# Side-chain replacements in a minibinder for an L-amino acid ligase C-terminal domain-containing protein

The target was an L-amino acid ligase C-terminal domain-containing protein from Chloroflexota.

Target sequence: MILRHAIGEEVQSVERDTYAAGVMMIPIPSAGMLKAVKGVEEAEAVPLITGVEITAQLHHLLVPLPEGASYLGFIFARGDTPEAVEEAIRQAHSRLHFEIRREIPVLSMR

Starting binder: MRVLEIMAFVRPGRPPVAYRRVRVKGRERILVLEEDSLKLPQIPEDDGISEEDLEKMIRAMLEAIEILRRRFQ

Predicted complex (target, then binder):
Amino acid sequence: MILRHAIGEEVQSVERDTYAAGVMMIPIPSAGMLKAVKGVEEAEAVPLITGVEITAQLHHLLVPLPEGASYLGFIFARGDTPEAVEEAIRQAHSRLHFEIRREIPVLSMR
Amino acid sequence: MRVLEIMAFVRPGRPPVAYRRVRVKGRERILVLEEDSLKLPQIPEDDGISEEDLEKMIRAMLEAIEILRRRFQ
Repeated sequence: MILRHAIGEEVQSVERDTYAAGVMMIPIPSAGMLKAVKGVEEAEAVPLITGVEITAQLHHLLVPLPEGASYLGFIFARGDTPEAVEEAIRQAHSRLHFEIRREIPVLSMR
Repeated sequence: MRVLEIMAFVRPGRPPVAYRRVRVKGRERILVLEEDSLKLPQIPEDDGISEEDLEKMIRAMLEAIEILRRRFQ
């Protein structure tokens, strides 16, 4: 779907408000098996963050985009300006720690 | 190609925007998609990005905008 149509619910409440909002689709930084996720509470505590949602599953193999089709999760923020929102998201992301075993077993897909 | 980040924002008085930072052949590229723009992001052909991969990247950026819209509806 092409965004040139101004798609969606008419973006009613967001466009009429005086605030900014944002999301990061947390990218998978390297291929490997996800062993642990840490720092979620710390990320959620960053000012302006409205949610941190981890969607990746422990003990599953991670495949980075574009070969894969998934993310580690989402970070949402809302604030007065886009710059403040972006900074908050980046700070929250920096507090997340994904333990990925870099030396994954080589299987048929390799 | 390596996807470094995908972000989307809504801003007062502007259409939603998404951007995607990727690394291709050792160079970083920033793809920007504004919701009501007809301009599609472009990557030089010598970077080896297929039309299919470009389409997937654009679809992911649109997905980010939709996710954001649903969250703050």

All structures and binding outcomes here were computed predictions, not experimental measurements.

## Leucine in place of Val10

Val10, in the binder's first strand, made a backbone hydrogen bond with target Ala21 and rested against it. The replacement was predicted to be beneficial, and this mutant became the baseline for comparison. Leucine kept both interactions, and binder Pro12 settled against target Ala20, so the longer side chain may have seated the strand's end better.

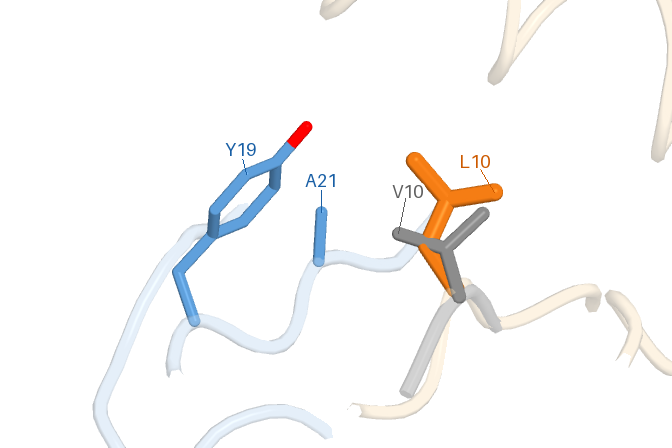
Leucine in place of Val10 near target Tyr19 and Ala21, with the old side chain gray, the new one orange and the target's residues blue. The close-ups each come from a single predicted structure, whose polar contacts are dashed; the discussion ignores those that don't recur across predictions.

## Valine in place of Ala64 and leucine in place of Phe72

In the binder's helix, Ala64 touched target Met25, while Phe72 lay against Ala21, Thr50, Phe76 and Arg78 and hydrogen-bonded to the target's Tyr19 backbone. The pair was predicted to be deleterious and was dropped. Val64 still met Met25, but Leu72 reached only Ala21, and the binder shifted. Leucine probably could not cover the ring's broad patch, although valine's extra bulk may have contributed.

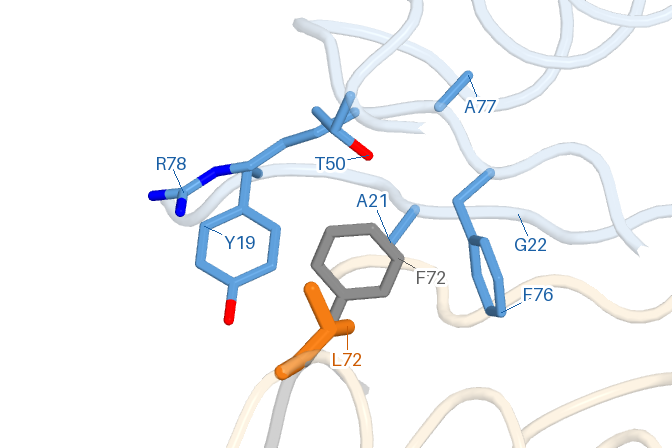
Leucine in place of Phe72, with target residues including Ala21, Thr50, Phe76 and Arg78.

## Methionine in place of Leu4 and arginine in place of Phe9

On the binder's first strand, Leu4 grazed target Pro27, and Phe9 covered Gly22, Val85 and Glu86. This mutant was predicted to be strongly deleterious. Met4 remained peripheral, while Arg9 traded the Gly22 and Val85 contacts for Pro82 and a salt bridge to Glu86. The ion pair was likely poor compensation for lost nonpolar packing.

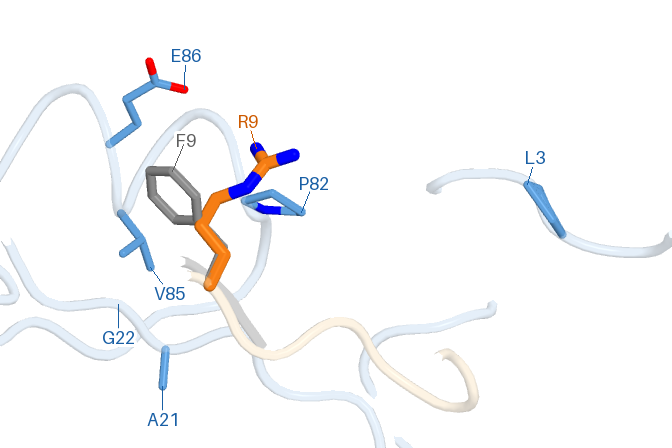
Arginine in place of Phe9, with target Gly22, Pro82, Val85 and Glu86.

## Tryptophan in place of Tyr19 and tyrosine in place of Glu34

Tyr19, on the binder's second strand, hydrogen-bonded to target Glu86 and Arg90; Glu34, on the third, had no lasting target contact. The prediction was deleterious. Trp19 only brushed those partners, Tyr34 found none, and binder Leu10 and Phe72 lost contacts. The bulky indole may have unsettled the interface, though the two replacements were not separated.

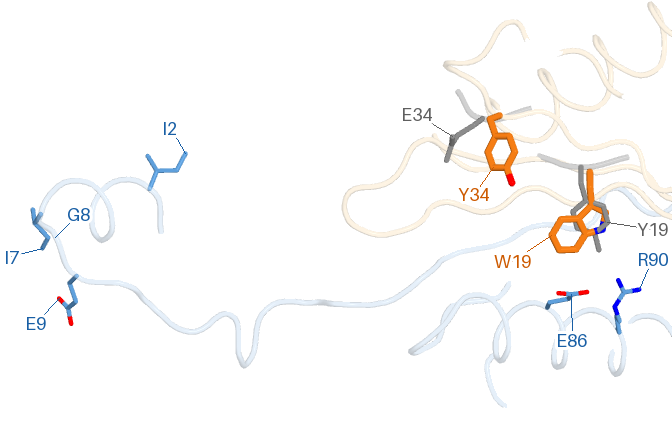
Tryptophan in place of Tyr19 and tyrosine in place of Glu34, with target residues including Glu86 and Arg90.

## Valine in place of Arg11

Arg11, in the loop after the binder's first strand, leaned on target Pro82. Valine here was predicted to be deleterious, so the baseline stood. It kept that contact, but binder Leu10, Pro12 and Phe72 each lost an interaction around target residues 19 to 21, suggesting a slightly repositioned loop.

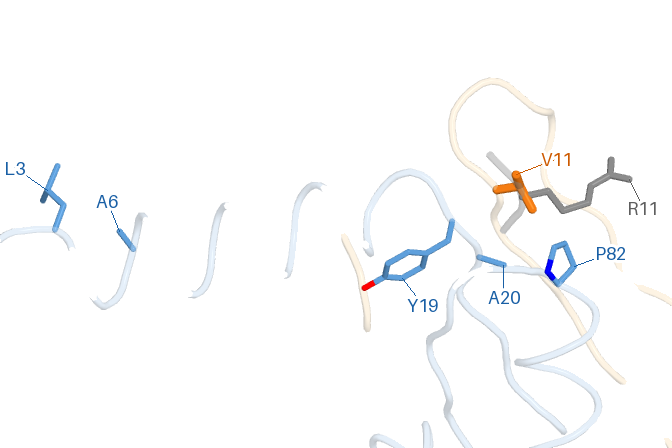
Valine in place of Arg11, with target Tyr19, Ala20 and Pro82.

## Glutamine in place of Met7 and phenylalanine in place of Asp36

Met7, on the binder's first strand, packed against target Met24 and Ile89, whereas the loop residue Asp36 made no consistent contact. Together the replacements were predicted to be strongly deleterious. Gln7 retained only Met24, and Phe36 stayed off the target. A polar amide plausibly suited this greasy site poorly, but phenylalanine could also have disturbed the binder's fold.

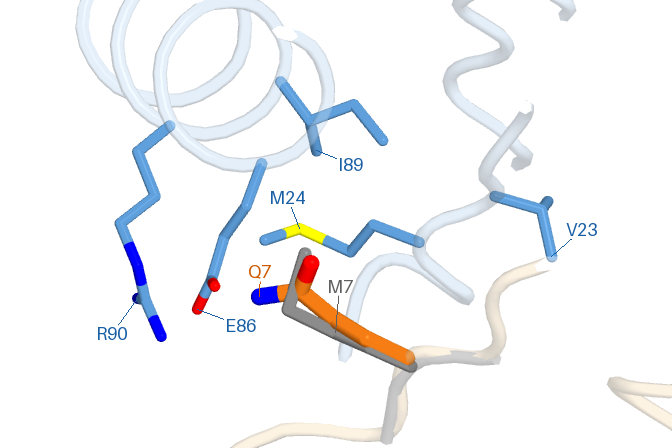
Glutamine in place of Met7, with target residues including Met24 and Ile89.

## Valine in place of Arg11 and leucine in place of Arg20

In the baseline, binder Arg11 touched target Pro82, and Arg20, on the second strand, just skimmed Leu65. The combination was predicted to be beneficial, and both replacements were carried forward. Val11 behaved as before and Leu20 made no stable target contact, but binder Lys56 reached target Pro66 and binder Glu63 hydrogen-bonded to Tyr71. Since valine alone had been deleterious, Leu20 evidently made the difference, perhaps by adjusting how the binder's helix sat on its sheet.

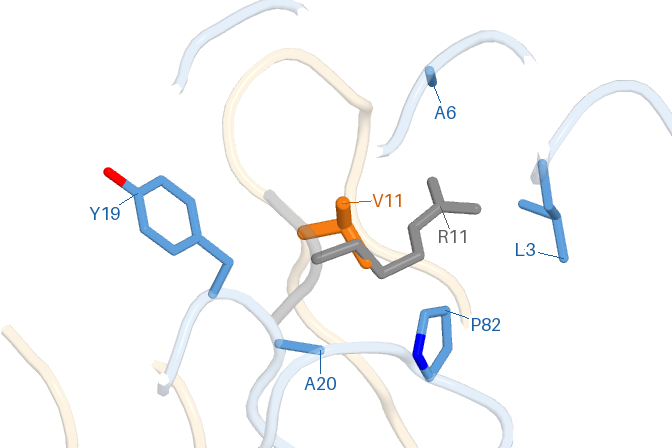
Valine in place of Arg11, with target residues including Ala20 and Pro82.

## Valine in place of Ile67 and lysine in place of Arg69

Ile67, in the binder's helix, sat against target Met25, Phe74 and Phe76; Arg69 had no regular partner on the target. Predicted to be beneficial, this mutant became the baseline. Val67 kept all three contacts and Lys69 made none. Binder Arg2 gained a hydrogen bond to the target's Pro29 backbone, and binder Glu63 packed against Tyr71. The smaller valine may have let the helix settle, though neither replacement was tested alone.

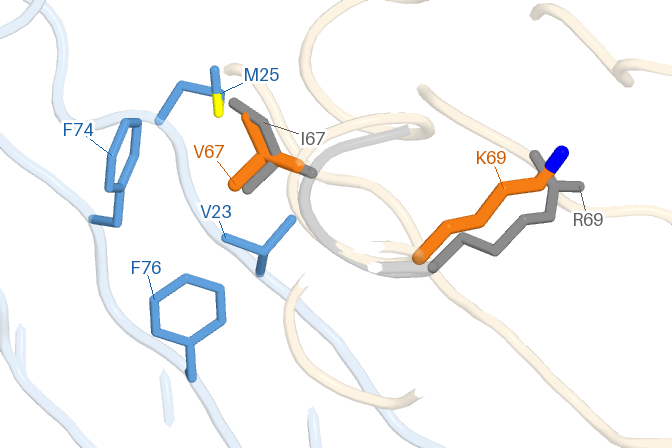
Valine in place of Ile67 and lysine in place of Arg69, with target Met25, Phe74 and Phe76.

## Valine in place of Ile6 and alanine in place of Leu68

Binder Ile6 paired its backbone with target Met25 and touched Met25 and Tyr71, while Leu68, in the helix, covered Ala21, Gly22 and Val23. The trimming was predicted to be neutral and was not kept. Val6 lost Tyr71 and Ala68 reached only Val23. Preserved strand pairing and nonpolar character may explain the tolerance.

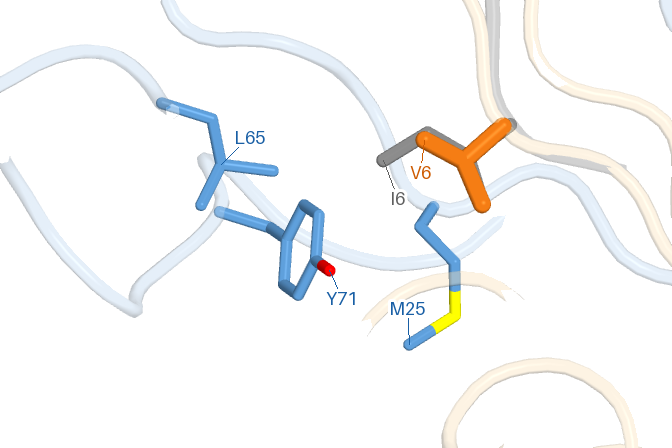
Valine in place of Ile6, with target Met25, Leu65 and Tyr71.

## Glycine in place of Leu38

Leu38 lay in a binder loop without persistent target contacts. The replacement was predicted to be neutral, leaving the baseline unchanged. Glycine made no contact either, consistent with a position outside the interface.

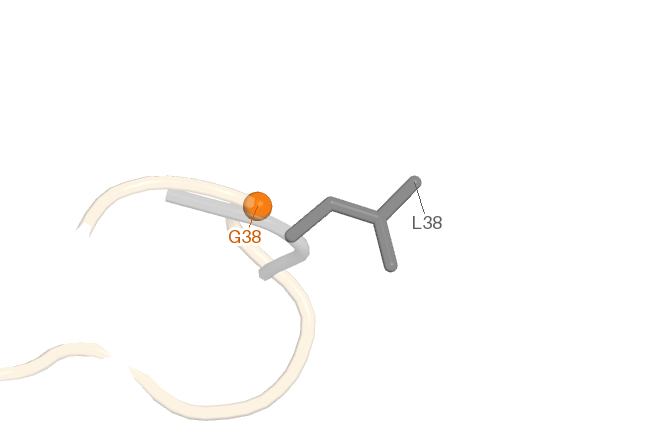
Glycine in place of Leu38, with no target residue near enough to draw.

## Proline in place of Glu63 and histidine in place of Leu68

In the binder's helix, Glu63 touched target Met25 and hydrogen-bonded to Tyr71, and Leu68 lay over Ala21 through Val23. The mutant was predicted to be strongly deleterious. Pro63 hardly reached Tyr71, and His68 lost steady contact altogether. Proline probably distorted the helix, and polar histidine may have fitted the nonpolar surface badly; either could account for the outcome.

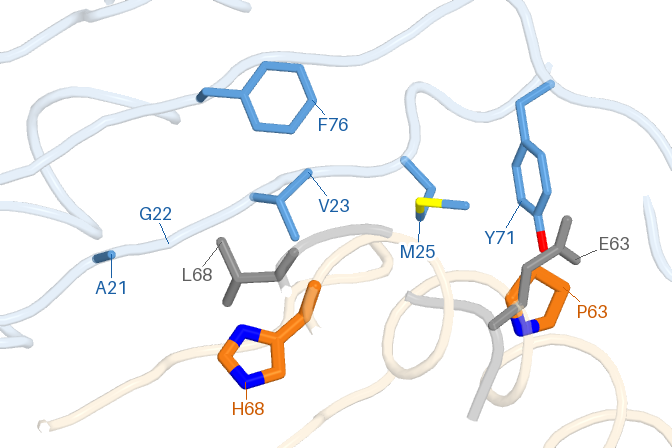
Proline in place of Glu63 and histidine in place of Leu68, with target Ala21, Gly22, Val23, Met25 and Tyr71.

## Serine in place of Ala60 and aspartate in place of Glu63

Ala60, also in the binder's helix, lightly touched target Leu65 and Tyr71, while Glu63 engaged Met25 and Tyr71. These replacements were predicted to be neutral and were set aside. Asp63 kept the Tyr71 hydrogen bond but lost its packing, which Ser60 may have offset by contacting Tyr71.

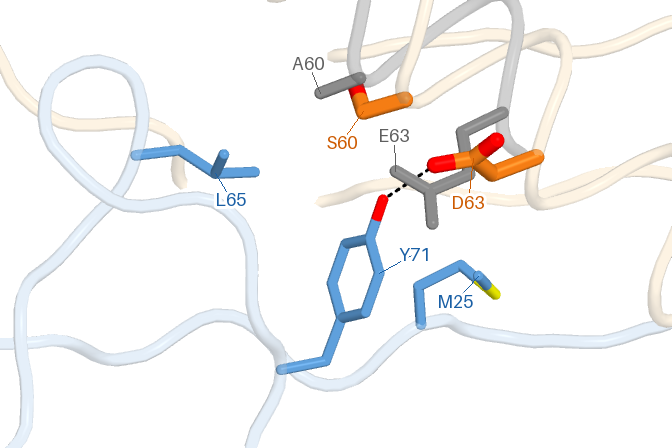
Serine in place of Ala60 and aspartate in place of Glu63, with target Met25, Leu65 and Tyr71.

## Isoleucine in place of Met1 and arginine in place of Glu5

Binder Met1 rested on target Pro66, and Glu5, in the first strand, formed a salt bridge with Arg90. The predicted effect was neutral, and the baseline stayed. Ile1 kept Pro66, while Arg5 lay along Met24 and Arg90 despite the like charge. New packing may have balanced the lost ion pair.

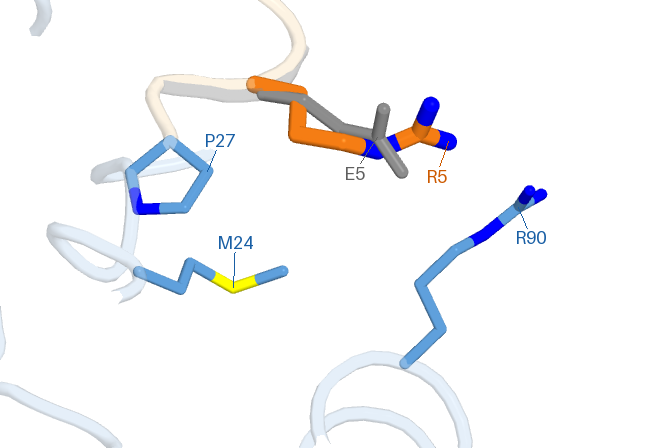
Arginine in place of Glu5, with target Met24, Pro27 and Arg90.

## Serine in place of Ala8 and aspartate in place of Leu68

Binder Ala8 paired its backbone with target Val23, and Leu68 covered that same target strand. This pair was predicted to be strongly deleterious. The binder adopted a different pose, with both new residues engaging target Arg16. The cost of burying a carboxylate on nonpolar surface likely drove the move, possibly helped by serine.

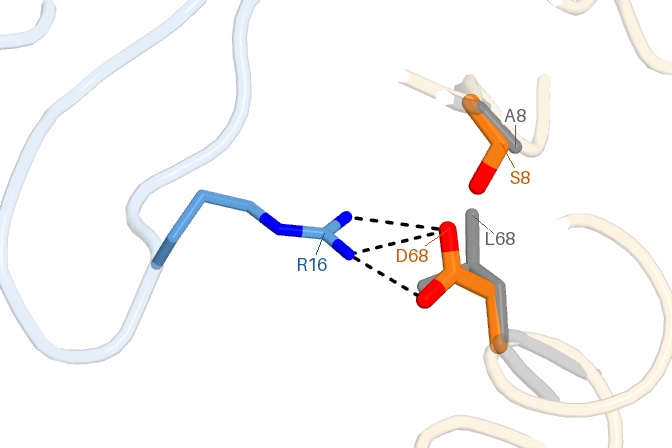
Serine in place of Ala8 and aspartate in place of Leu68, with target Arg16.

## Valine in place of Ile43

Ile43, in a binder loop, had no sustained target contact. Valine was predicted to be neutral and was not adopted. It stayed off the target too, yet binder Tyr19 lost its hydrogen bonds to Glu86 and Arg90, suggesting that they contributed little.

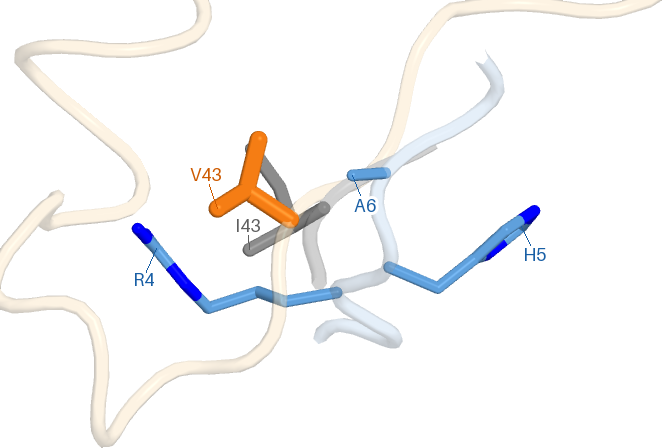
Valine in place of Ile43, with target Arg4, His5 and Ala6.

## Tyrosine in place of both Val3 and Glu63

Val3, on the binder's first strand, touched target Leu65, and Glu63 met Met25 and Tyr71. The mutant was predicted to be neutral and was not retained. Tyr3 added a backbone hydrogen bond with Leu65 and contact with Pro66, while Tyr63 kept the packing but not the hydrogen bond. Binder Arg2 and Tyr19 also lost hydrogen bonds, so gains and losses may have cancelled.

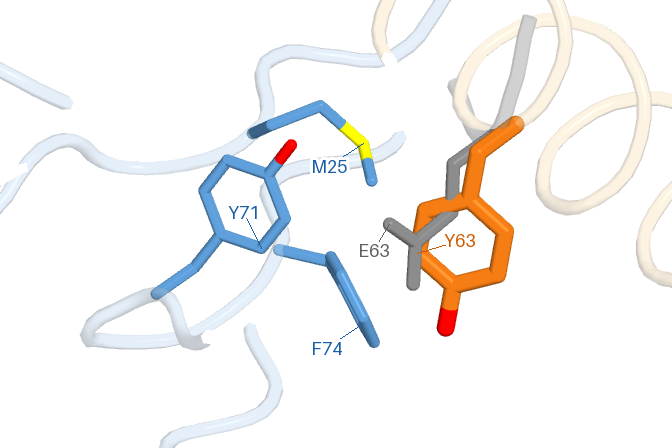
Tyrosine in place of Glu63, with target Met25, Tyr71 and Phe74.

## Lysine in place of Tyr19

Binder Tyr19 lay against target Glu86 and hydrogen-bonded to it and Arg90. Lysine was predicted to be neutral, so tyrosine stayed. A salt bridge to Glu86 apparently stood in for the earlier interactions.

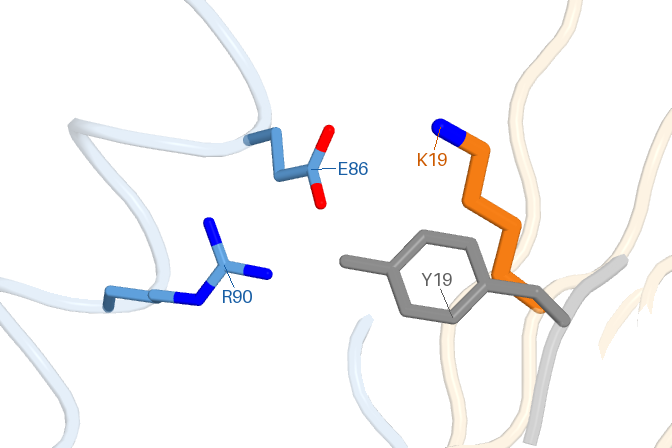
Lysine in place of Tyr19, with target Glu86 and Arg90.

## The resulting design and what the predictions favored

The best design carried Leu10, Val11, Leu20, Val67 and Lys69. It was predicted to bind far better than the starting binder, with a confidently modelled interface.

Final binder: MRVLEIMAFLVPGRPPVAYLRVRVKGRERILVLEEDSLKLPQIPEDDGISEEDLEKMIRAMLEAIEVLKRRFQ

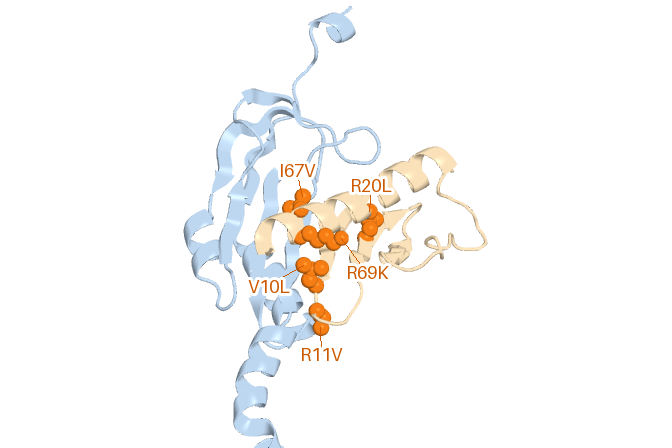
The final complex, with the target pale blue, the binder pale orange and the changed side chains as orange spheres.

The predictions favored a binder strand pairing through positions 6, 8 and 10 with target Met25, Val23 and Ala21. Its side chains were best kept nonpolar: leucine at 10, methionine at 7 against target Met24, and phenylalanine at 9 over Gly22 and Val85. On the binder's helix, they favored valine at 67 against target Met25, Phe74 and Phe76, leucine or alanine at 68, and phenylalanine at 72. Behind the interface, binder Leu20 helped in combination with Val11.

Polar contacts from binder positions 5, 19 and 63 appeared exchangeable, even when charge was reversed at 5. The predictions disfavored mutants with polar or charged side chains at 7, 9 or 68, proline at 63, tryptophan at 19 or leucine at 72, although each of these came with a second replacement that may have shared the blame.